# Changes to an antibody Fv against adenosylcobinamide kinase

Target, adenosylcobinamide kinase from Bacillaceae: METKSSIIFVTGGVRSGKSSLAERLAIKYAQDERAELHYIATAVITDAEMEERIIRHQQNREAQKVKWNSYEKPVDIGELAAVFTKKDVVLLDCLTVLVNNELFFQDKQQEGIEGKLKKDLVELSRSCRYLILVSNEVTYEPSLDPDVQKYCRILNRLHHFLVQHAHEAYLVENGIAQRKKGG

Starting Fv, numbered sequentially along each chain: VH: EVQLLESGGGVVQPGGSLRLSCAASGFLLEVDYMNWVRQAPGRGLEWVSAIDGVIGTTYYADSVKGRFTISRDNSKNTLYLQMNSLRAEDTAVYYCAKLQYQQVGSLDFYILLYWGQGTLVTVSS VL: DIVMTQSPLSLPVTPGEPASISCRSSQSLVNSKGYSFLDWYLQKPGQSPQLLIYLASNRLSGVPDRFSGSGSGTDFTLKISRVEAEDVGVYYCMQSLELPYTFGQGTRLEIK

Predicted complex (target, then binder):
């Protein structure tokens, strides 16, 4: 019997509403599966910041009822695969920060992180029913900084990989979502 | 650009039924919050119903609960309001309206920003 | 339900003069972060409502700067510094803190 796994990819600009959409999608899918919700933060979260995410949608009572299991995992997200069950919903926010963390781990540039991240994301997606990934849209900027160039190249390639493998993909701009894949 | 176009209004006898439609463009109805708001002739505005397009939860004013049903067809990007057991006091112009995500400081919230032109429902014997 | 009460209900104004509309809620509209969930709409003759002000004092883009909102908690005011002919219509306050959304009775602004 085939075990279903789905990647949902949500991109957008800063303050676009992408995290709000991703959180609502996660809630929907967890209700459909009667499953646990998991939130992976790629940066350190304070208790105040977590409360802000929980009360973000004060006008939406369904979002207020939902309990999230939270994890701080700046690097090596594949290690969390053992934590989830195949029916669970996992939200990772955000991929942009994860790429930066992995590339510049321990204050030096790491090698092969594109392949590592692809492997980790696939492993993570197979450990749950839905993996919802939030990332910032990559802006094109002329930069002479080799580190910035490498970061943007890796992020761009990772975004292309995720769109190819995602079941659903959304772009959110100014609070308006466009479907890029699926449906 | 966001556009909303209501249709399906008309004249109906008390106890009758009508289904209103709201054709949406410029956004995905399936990922948004949609509302119906009505305005009786010469009167003020009254919120009627809402649906969370993602989660699917529906909400109703007490005055219409059990008689009206909000729904949508995502393939047509169209919102519906099924109105049953209509009463004279349901006579109104019915607007569909879309919430718009906004952020001020660290506050995420929604404003009822986009409204259609309305469709008239008259319940008369 | 939160009851919204507007005054005055009728407001004749001479062109070029200021106008002020009051809105009071039956309970506080302030959320845990200190924001008041009070919005102002204008319904021009024959048109659907249009948003002017959100969160008591934030002017929507494209709304003329002669419109301003103030107040917090339960008492709110919409001011028009110099009324123009295009400002004619019915003004509504609305609370958006909780469902059901509720509106004031409306203030009809007319040129006298």
């Amino acid at each position: 019997m085939e075990t279903k796994s789905s990647i949902i990819f949500v991109t957008g600009g800063v303050r676009s509403g992408k995290s709000s959409l991703a959180e609502r999608l996660a809630i929907k899918y967890a209700q459909d599966e009667r499953a646990e919700l998991h939130y992976i933060a790629t940066a350190v979260i304070t208790d105040a910041e977590m409360e802000e995410r929980i009360i973000r949608h004060q006008q939406n009572r369904e979002a207020q009822k939902v309990k999230w299991n939270s994890y701080e995992k700046p690097v090596d997200i594949g290690e969390l695969a053992a934590v989830f069950t195949k029916k669970d919903v996992v939200l990772l926010d955000c991929l942009t920060v994860l790429v930066n963390n992995e590339l510049f781990f321990q204050d030096k540039q790491q090698e092969g992180i594109e392949g590592k991240l692809k492997k980790d994301l696939v492993e993570l997606s197979r450990s749950c029913r839905y993996l919802i990934l939030v990332s910032n849209e990559v802006t094109y900027e002329p930069s002479l900084d080799p580190d910035v160039q490498k970061y943007c190249r890796i992020l761009n390639r990772l975004h292309h990989f995720l769109v190819q493998h995602a079941h659903e993909a959304y772009l959110v701009e100014n609070g308006i979502a466009q479907r890029k894949k699926g449906g | 650009e966001v556009q909303l176009l209501e249709s399906g209004g008309g004249v109906v006898q008390p106890g009758g039924s009508l289904r209103l439609s709201c054709a949406a463009s410029g956004f995905l109805l399936e990922v948004d919050y949609m509302n119906w708001v009505r305005q009786a002739p010469g009167r003020g505005l009254e919120w009627v119903s809402a649906i969370d397009g993602v989660i699917g939860t529906t909400y109703y004013a007490d005055s219409v609960k059990g008689r009206f049903t909000i729904s949508r067809d995502n393939s047509k990007n169209t919102l519906y309001l099924q109105m049953n057991s209509l009463r004279a006091e349901d006579t109104a112009v019915y607007y569909c309206a879309k919430l718009q995500y906004q952020q001020v400081g660290s506050l995420d919230f929604y404003i009822l920003l986009y409204w259609g032109q309305g469709t008239l429902v008259t319940v008369s014997s | 339900d939160i009851v919204m009460t507007q005054s005055p209900l009728s407001l004749p104004v001479t062109p070029g003069e200021p106008a002020s509309i009051s809105c009071r809620s039956s309970q506080s509209l302030v959320n845990s972060k200190g924001y008041s969930f009070l919005d102002w709409y204008l319904q021009k003759p024959g048109q659907s409502p249009q948003l002017l002000i959100y969160l008591a004092s934030n002017r929507l883009s494209g709304v003329p700067d002669r419109f301003s909102g103030s107040g917090s908690g339960t008492d709110f005011t919409l001011k028009i510094s110099r009324v123009e002919a295009e400002d004619v219509g019915v003004y509504y306050c609305m609370q958006s803190l909780e469902l059901p959304y509720t509106f004031g009775q409306g203030t009809r602004l007319e040129i006298k």

All structures and effects here come from comparing computed predictions, not from measurements.

## Heavy-chain L28Y and Y101Q

The predicted effect of heavy-chain L to Y at position 28 and Y to Q at position 101 is a large reduction in binding against the starting design, which remains the reference. Originally, L28 rests against target Q178, and Y101 covers target S16, G17 and G175. The candidate cannot be placed reliably, so its contacts offer no explanation.

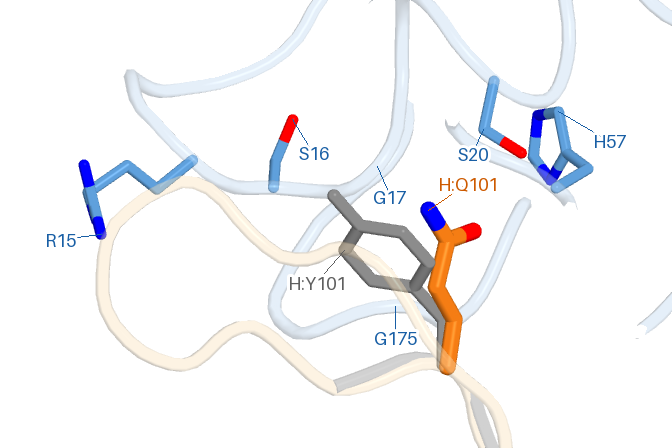
Heavy-chain Y to Q at position 101 is overlaid on the reference pose, with the old side chain gray, the new one orange, and target residues including S16, G17 and G175 blue. The close-ups each come from a single predicted structure, whose polar contacts are dashed; the discussion ignores those that don't recur across predictions.

## Heavy-chain T57S

Owing to heavy-chain T to S at position 57, the modelled complex strengthens, and this candidate becomes the reference. Threonine presses against target E62, whereas serine only grazes it. Removing the methyl group may ease crowding while keeping a hydroxyl near the carboxylate.

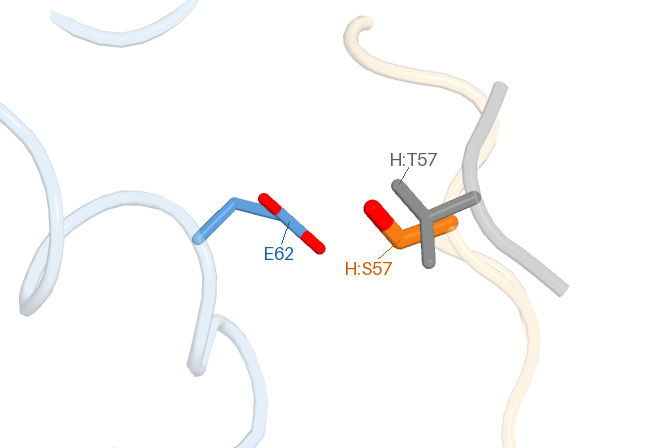
Heavy-chain T to S at position 57 is shown beside target E62.

## Heavy-chain V54L and Y110W

Computed against the reference, heavy-chain V to L at position 54 with Y to W at position 110 is positive for binding, and both carry forward. The longer leucine meets the same target residues, R24, L25 and K28, perhaps filling the space between them better. W110 keeps contact with target H57 and trades a hydrogen bond to target S20 for packing. Heavy-chain Y33 gains a hydrogen bond to target N60 but leaves H57. Neither change can be credited alone.

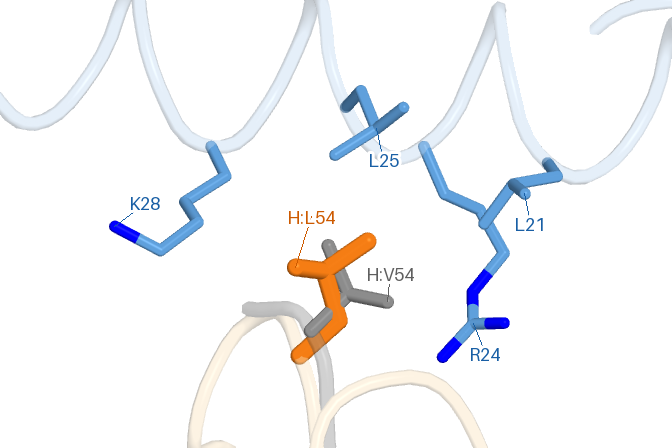
Heavy-chain V to L at position 54 is shown with target L21, R24, L25 and K28.

## Heavy-chain L28F, D52P and L54M

The candidate with heavy-chain L to F at position 28, D to P at position 52 and L to M at position 54 is dropped: predicted binding is far worse. In the reference, L28 lies along target A177 to R179, D52 forms a salt bridge with target R24, and L54 sits against R24's helix. No dependable pose emerges. Proline cannot keep the salt bridge, which is one plausible cause.

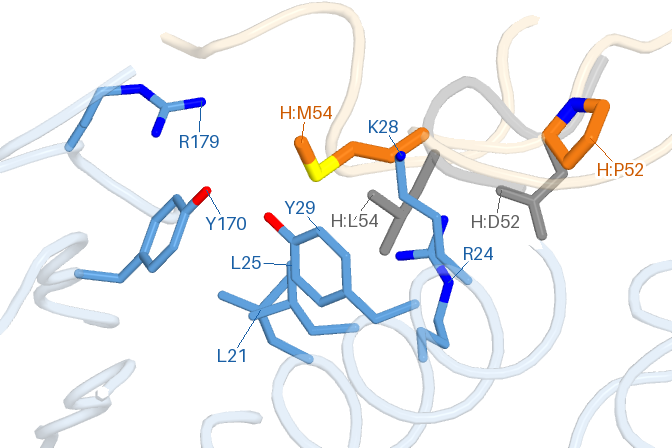
The heavy-chain changes to P52 and M54 are overlaid on the reference pose near target R24, L25 and K28.

## Heavy-chain Y101W

Heavy-chain Y to W at position 101 yields a binder expected to grip about as firmly as the reference, which stays. The larger ring keeps target S16, G17 and G175 and reaches R15, while heavy-chain I55 picks up target K28. The extra contact brings no clear benefit.

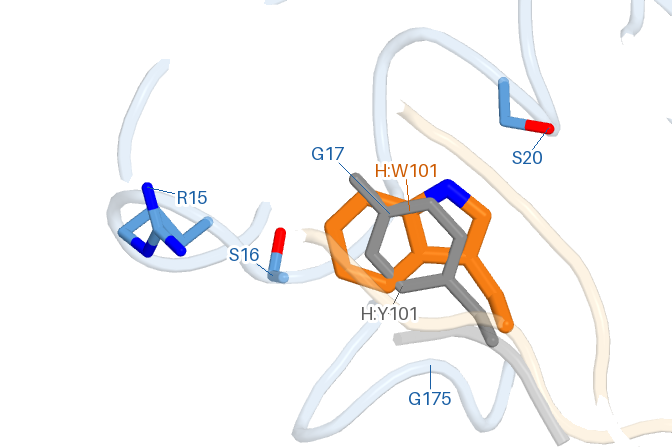
Heavy-chain Y to W at position 101 is shown with target R15, S16, G17 and G175.

## Heavy-chain Y101W, light-chain E98D and L99Y

The predicted effect of heavy-chain Y to W at position 101, with light-chain E to D at position 98 and L to Y at position 99, is improved binding. All three enter the reference.

Light-chain E98 only brushes target Q58, but the shorter D98 forms a salt bridge with target R61. Light-chain Y99 gives up leucine's packing against target Q59 and skims R61, while heavy-chain W110 gains contact with Q59. Heavy-chain W101 adds target R15 and S20. Since that tryptophan is neutral alone, the gain probably needs the light-chain changes, plausibly through the new charge pair.

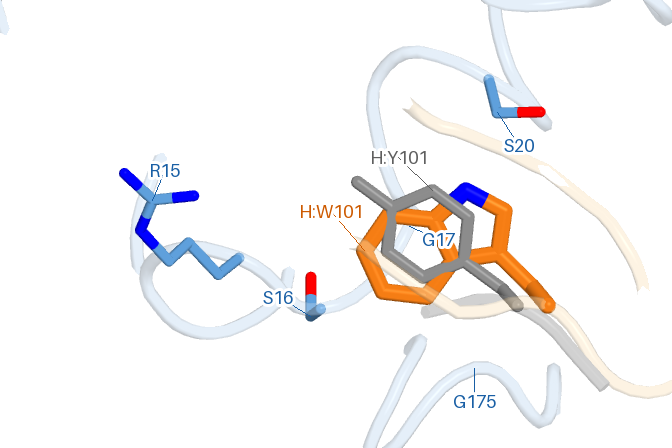
Heavy-chain Y to W at position 101 is shown with target R15, S16, G17, S20 and G175.

## Heavy-chain L28I

With heavy-chain L to I at position 28, the modelled complex holds much as before, and leucine stays. Both isomers lie against target Y170, A177, Q178 and R179, suggesting that this patch accepts either branching pattern. A new hydrogen bond from light-chain Y101 to target Q59 makes no evident difference.

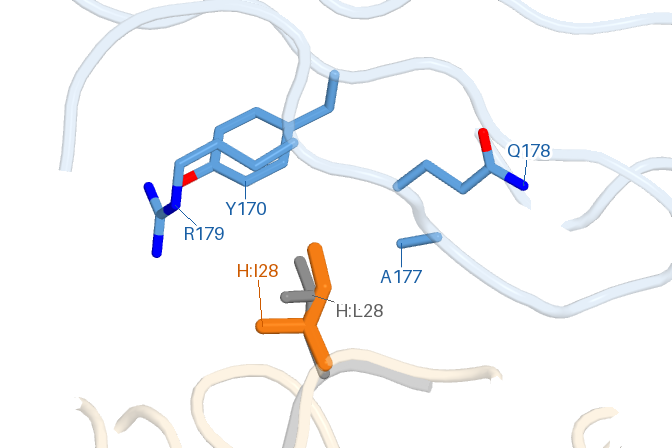
Heavy-chain L to I at position 28 is shown with target Y170 and A177 to R179.

## Heavy-chain D52R, L54I and F109Q

Computed against the reference, heavy-chain D to R at position 52, L to I at position 54 and F to Q at position 109 are strongly negative for binding and are discarded. Beforehand, D52 pairs with target R24, L54 sits against the same helix, and F109 just reaches target Q59. The candidate's placement is uncertain. An arginine facing R24 could turn attraction into repulsion, though the other changes may contribute.

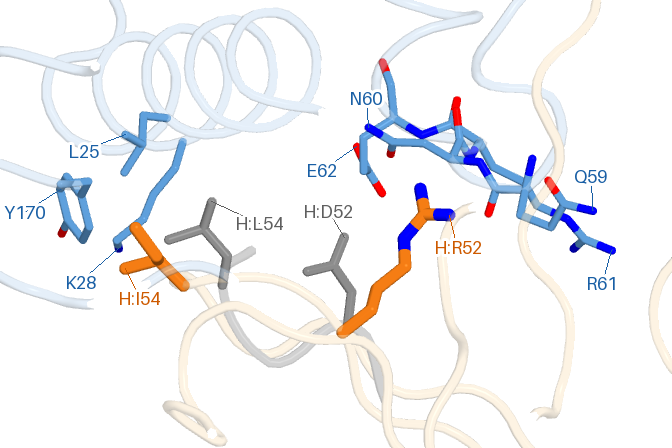
The heavy-chain changes to R52 and I54 are overlaid on the reference pose near target L25, K28 and N60.

## Heavy-chain D108T

The candidate with heavy-chain D to T at position 108 is predicted to bind worse and is dropped. Aspartate lies against target R56 in a salt bridge, whereas threonine hydrogen-bonds to target E52. Heavy-chain S106 and F109 gain contacts, while heavy-chain W110 loses target H57 and light-chain K33 loses target E52. The new contacts apparently cannot make up for the charge pair and lost packing.

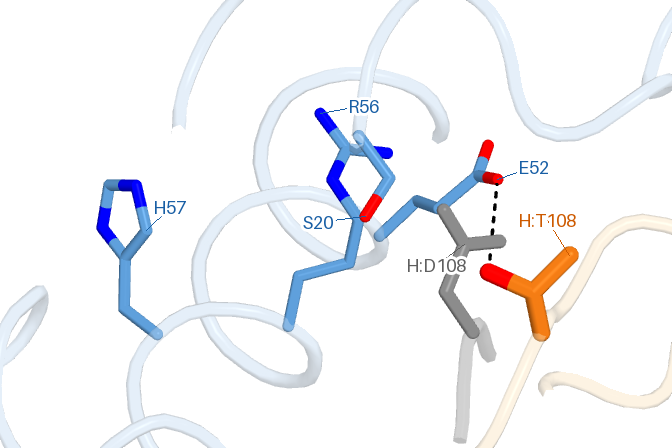
Heavy-chain D to T at position 108 is shown with target E52, R56 and H57.

## Heavy-chain E30W and D108E

Heavy-chain E to W at position 30 with D to E at position 108 yields a binder expected to grip far less firmly, so the reference stands. E108 preserves the salt bridge to target R56. W30 replaces the salt bridge to target R179 with packing against R179 and Y170. That lost pairing is the likelier cause, although neither change is tested alone.

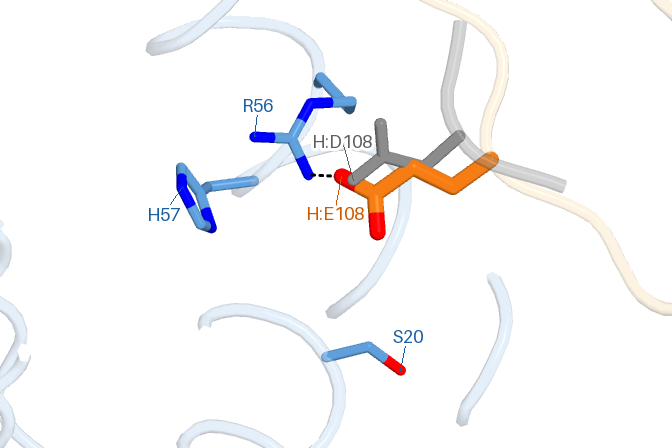
Heavy-chain D to E at position 108 is shown with target S20, R56 and H57.

## Light-chain S96R

The predicted effect of light-chain S to R at position 96 is an improvement, making this the reference. Serine's backbone hydrogen-bonds to target Q59, yet arginine has no stable target contact. Elsewhere, heavy-chain Y33 gains packing and a hydrogen bond with Q59, and heavy-chain D52 bonds to target N60. Heavy-chain L28 loses target Y170, and heavy-chain W110 loses target H57 and its backbone bond to Q59. The benefit may be indirect, through rearranged neighbouring loops.

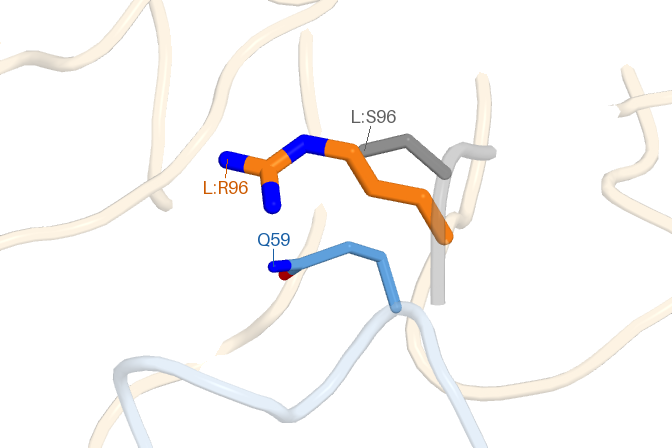
Light-chain S to R at position 96 is shown near target Q59.

## Heavy-chain Y33W and light-chain Y101V

Owing to heavy-chain Y to W at position 33 and light-chain Y to V at position 101, the modelled complex weakens sharply, and neither is kept. Heavy-chain Y33 packs and hydrogen-bonds with target R24 and Q59, while light-chain Y101 has only glancing contact with Q59. With no trustworthy pose for the candidate, tryptophan's bulk and missing hydroxyl remain only suspects.

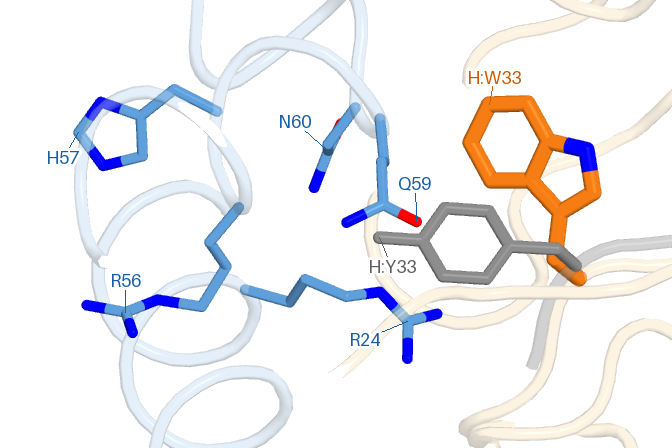
Heavy-chain Y to W at position 33 is shown with target R24, Q59 and N60.

## Light-chain L97Y

Computed against the reference, light-chain L to Y at position 97 is essentially flat for binding, and leucine remains. Both residues hydrogen-bond to target Q58 through their backbone, which probably explains why the side chain matters little.

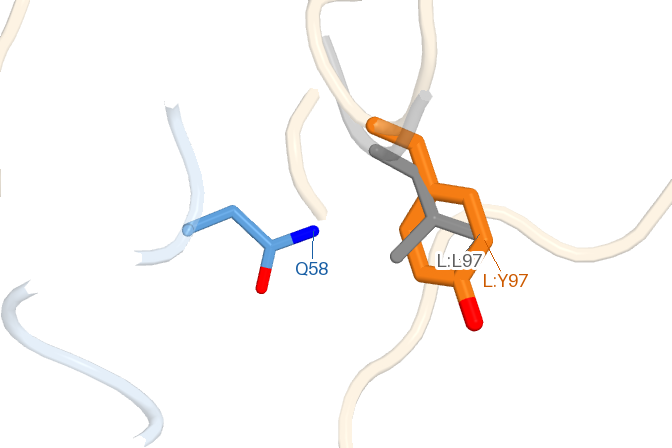
Light-chain L to Y at position 97 is shown beside target Q58.

## Heavy-chain Q100H and W101Y, light-chain D98E

The candidate with heavy-chain Q to H at position 100 and W to Y at position 101, plus light-chain D to E at position 98, is dropped for weaker predicted binding. H100 retains the hydrogen bond to the backbone of target N174, but Y101 loses packing with target R15 and N174. Light-chain E98 loses the salt bridge to target R61, and heavy-chain Y33, L107 and F109 also shed contacts. This fits a role for the R61 pairing without isolating it.

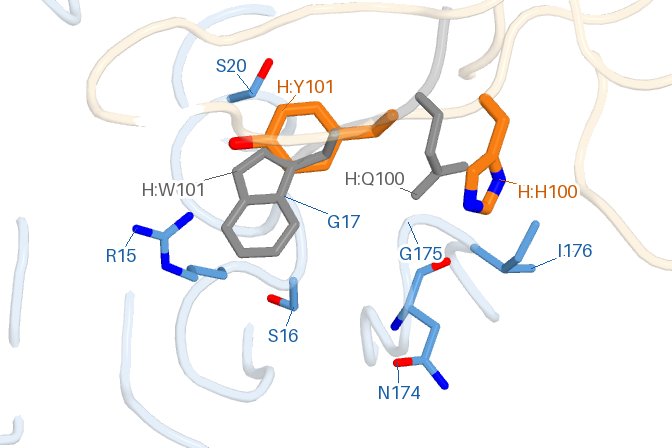
The heavy-chain changes to H100 and Y101 are shown with target R15, N174 and G175.

## Heavy-chain S106K

Heavy-chain S to K at position 106 yields a binder expected to grip about as firmly as the reference, and it is not adopted. Either residue hardly reaches target E52, so the added positive charge forms no salt bridge. Light-chain K33 loses contact with target E51 at no apparent cost.

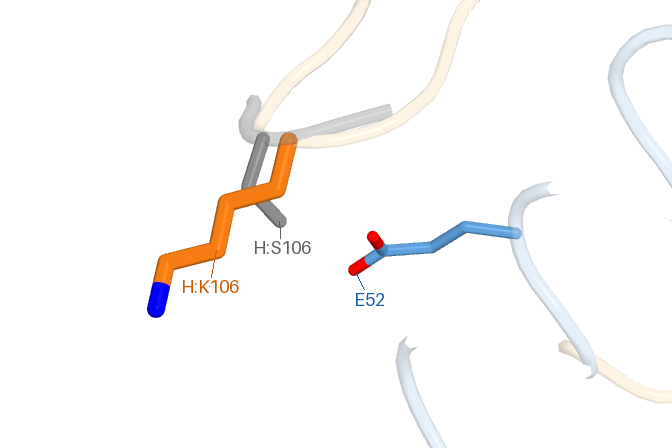
Heavy-chain S to K at position 106 is shown near target E52.

## The final design

The best design overall is the one that adds light-chain R96: VH: EVQLLESGGGVVQPGGSLRLSCAASGFLLEVDYMNWVRQAPGRGLEWVSAIDGLIGSTYYADSVKGRFTISRDNSKNTLYLQMNSLRAEDTAVYYCAKLQWQQVGSLDFWILLYWGQGTLVTVSS VL: DIVMTQSPLSLPVTPGEPASISCRSSQSLVNSKGYSFLDWYLQKPGQSPQLLIYLASNRLSGVPDRFSGSGSGTDFTLKISRVEAEDVGVYYCMQRLDYPYTFGQGTRLEIK

It carries heavy-chain L54, S57, W101 and W110, and light-chain R96, D98 and Y99. It is predicted to bind far better than the starting design, with a confidently modelled interface.

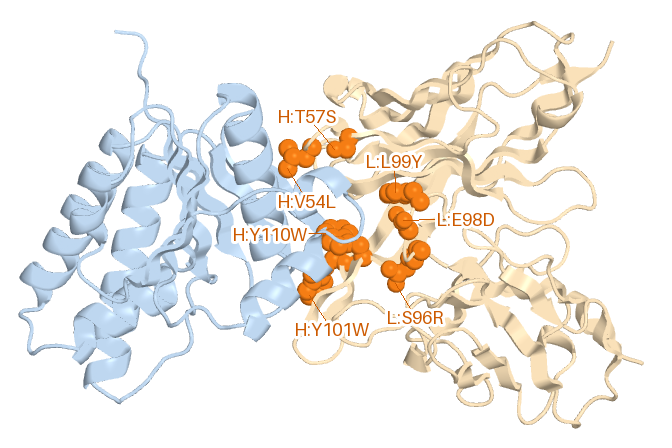
The final complex shows the target in pale blue and the binder in pale orange, with side chains that differ from the start as orange spheres.

## What the predictions favor

The predictions favor acidic side chains facing the target's arginines: heavy-chain E30 with R179, D52 with R24 and D108 with R56, and light-chain D98 with R61. Every candidate that gives up one of these pairs fares worse, although only heavy-chain position 108 is changed alone.

Around these pairs, they favor aliphatic packing at heavy-chain positions 28 and 54, a small hydroxyl-bearing residue at 57, tyrosine at 33 against target R24 and Q59, and aromatic rings at 101 and 110. Light-chain R96 appears to help indirectly.

Little is gained by changing a residue that contacts through its backbone, such as light-chain L97, or by adding a charge that finds no partner, as at heavy-chain position 106. The changes to avoid are those that remove or reverse a paired acidic charge and, less certainly, those that replace heavy-chain Y33 or take the ring from heavy-chain position 101.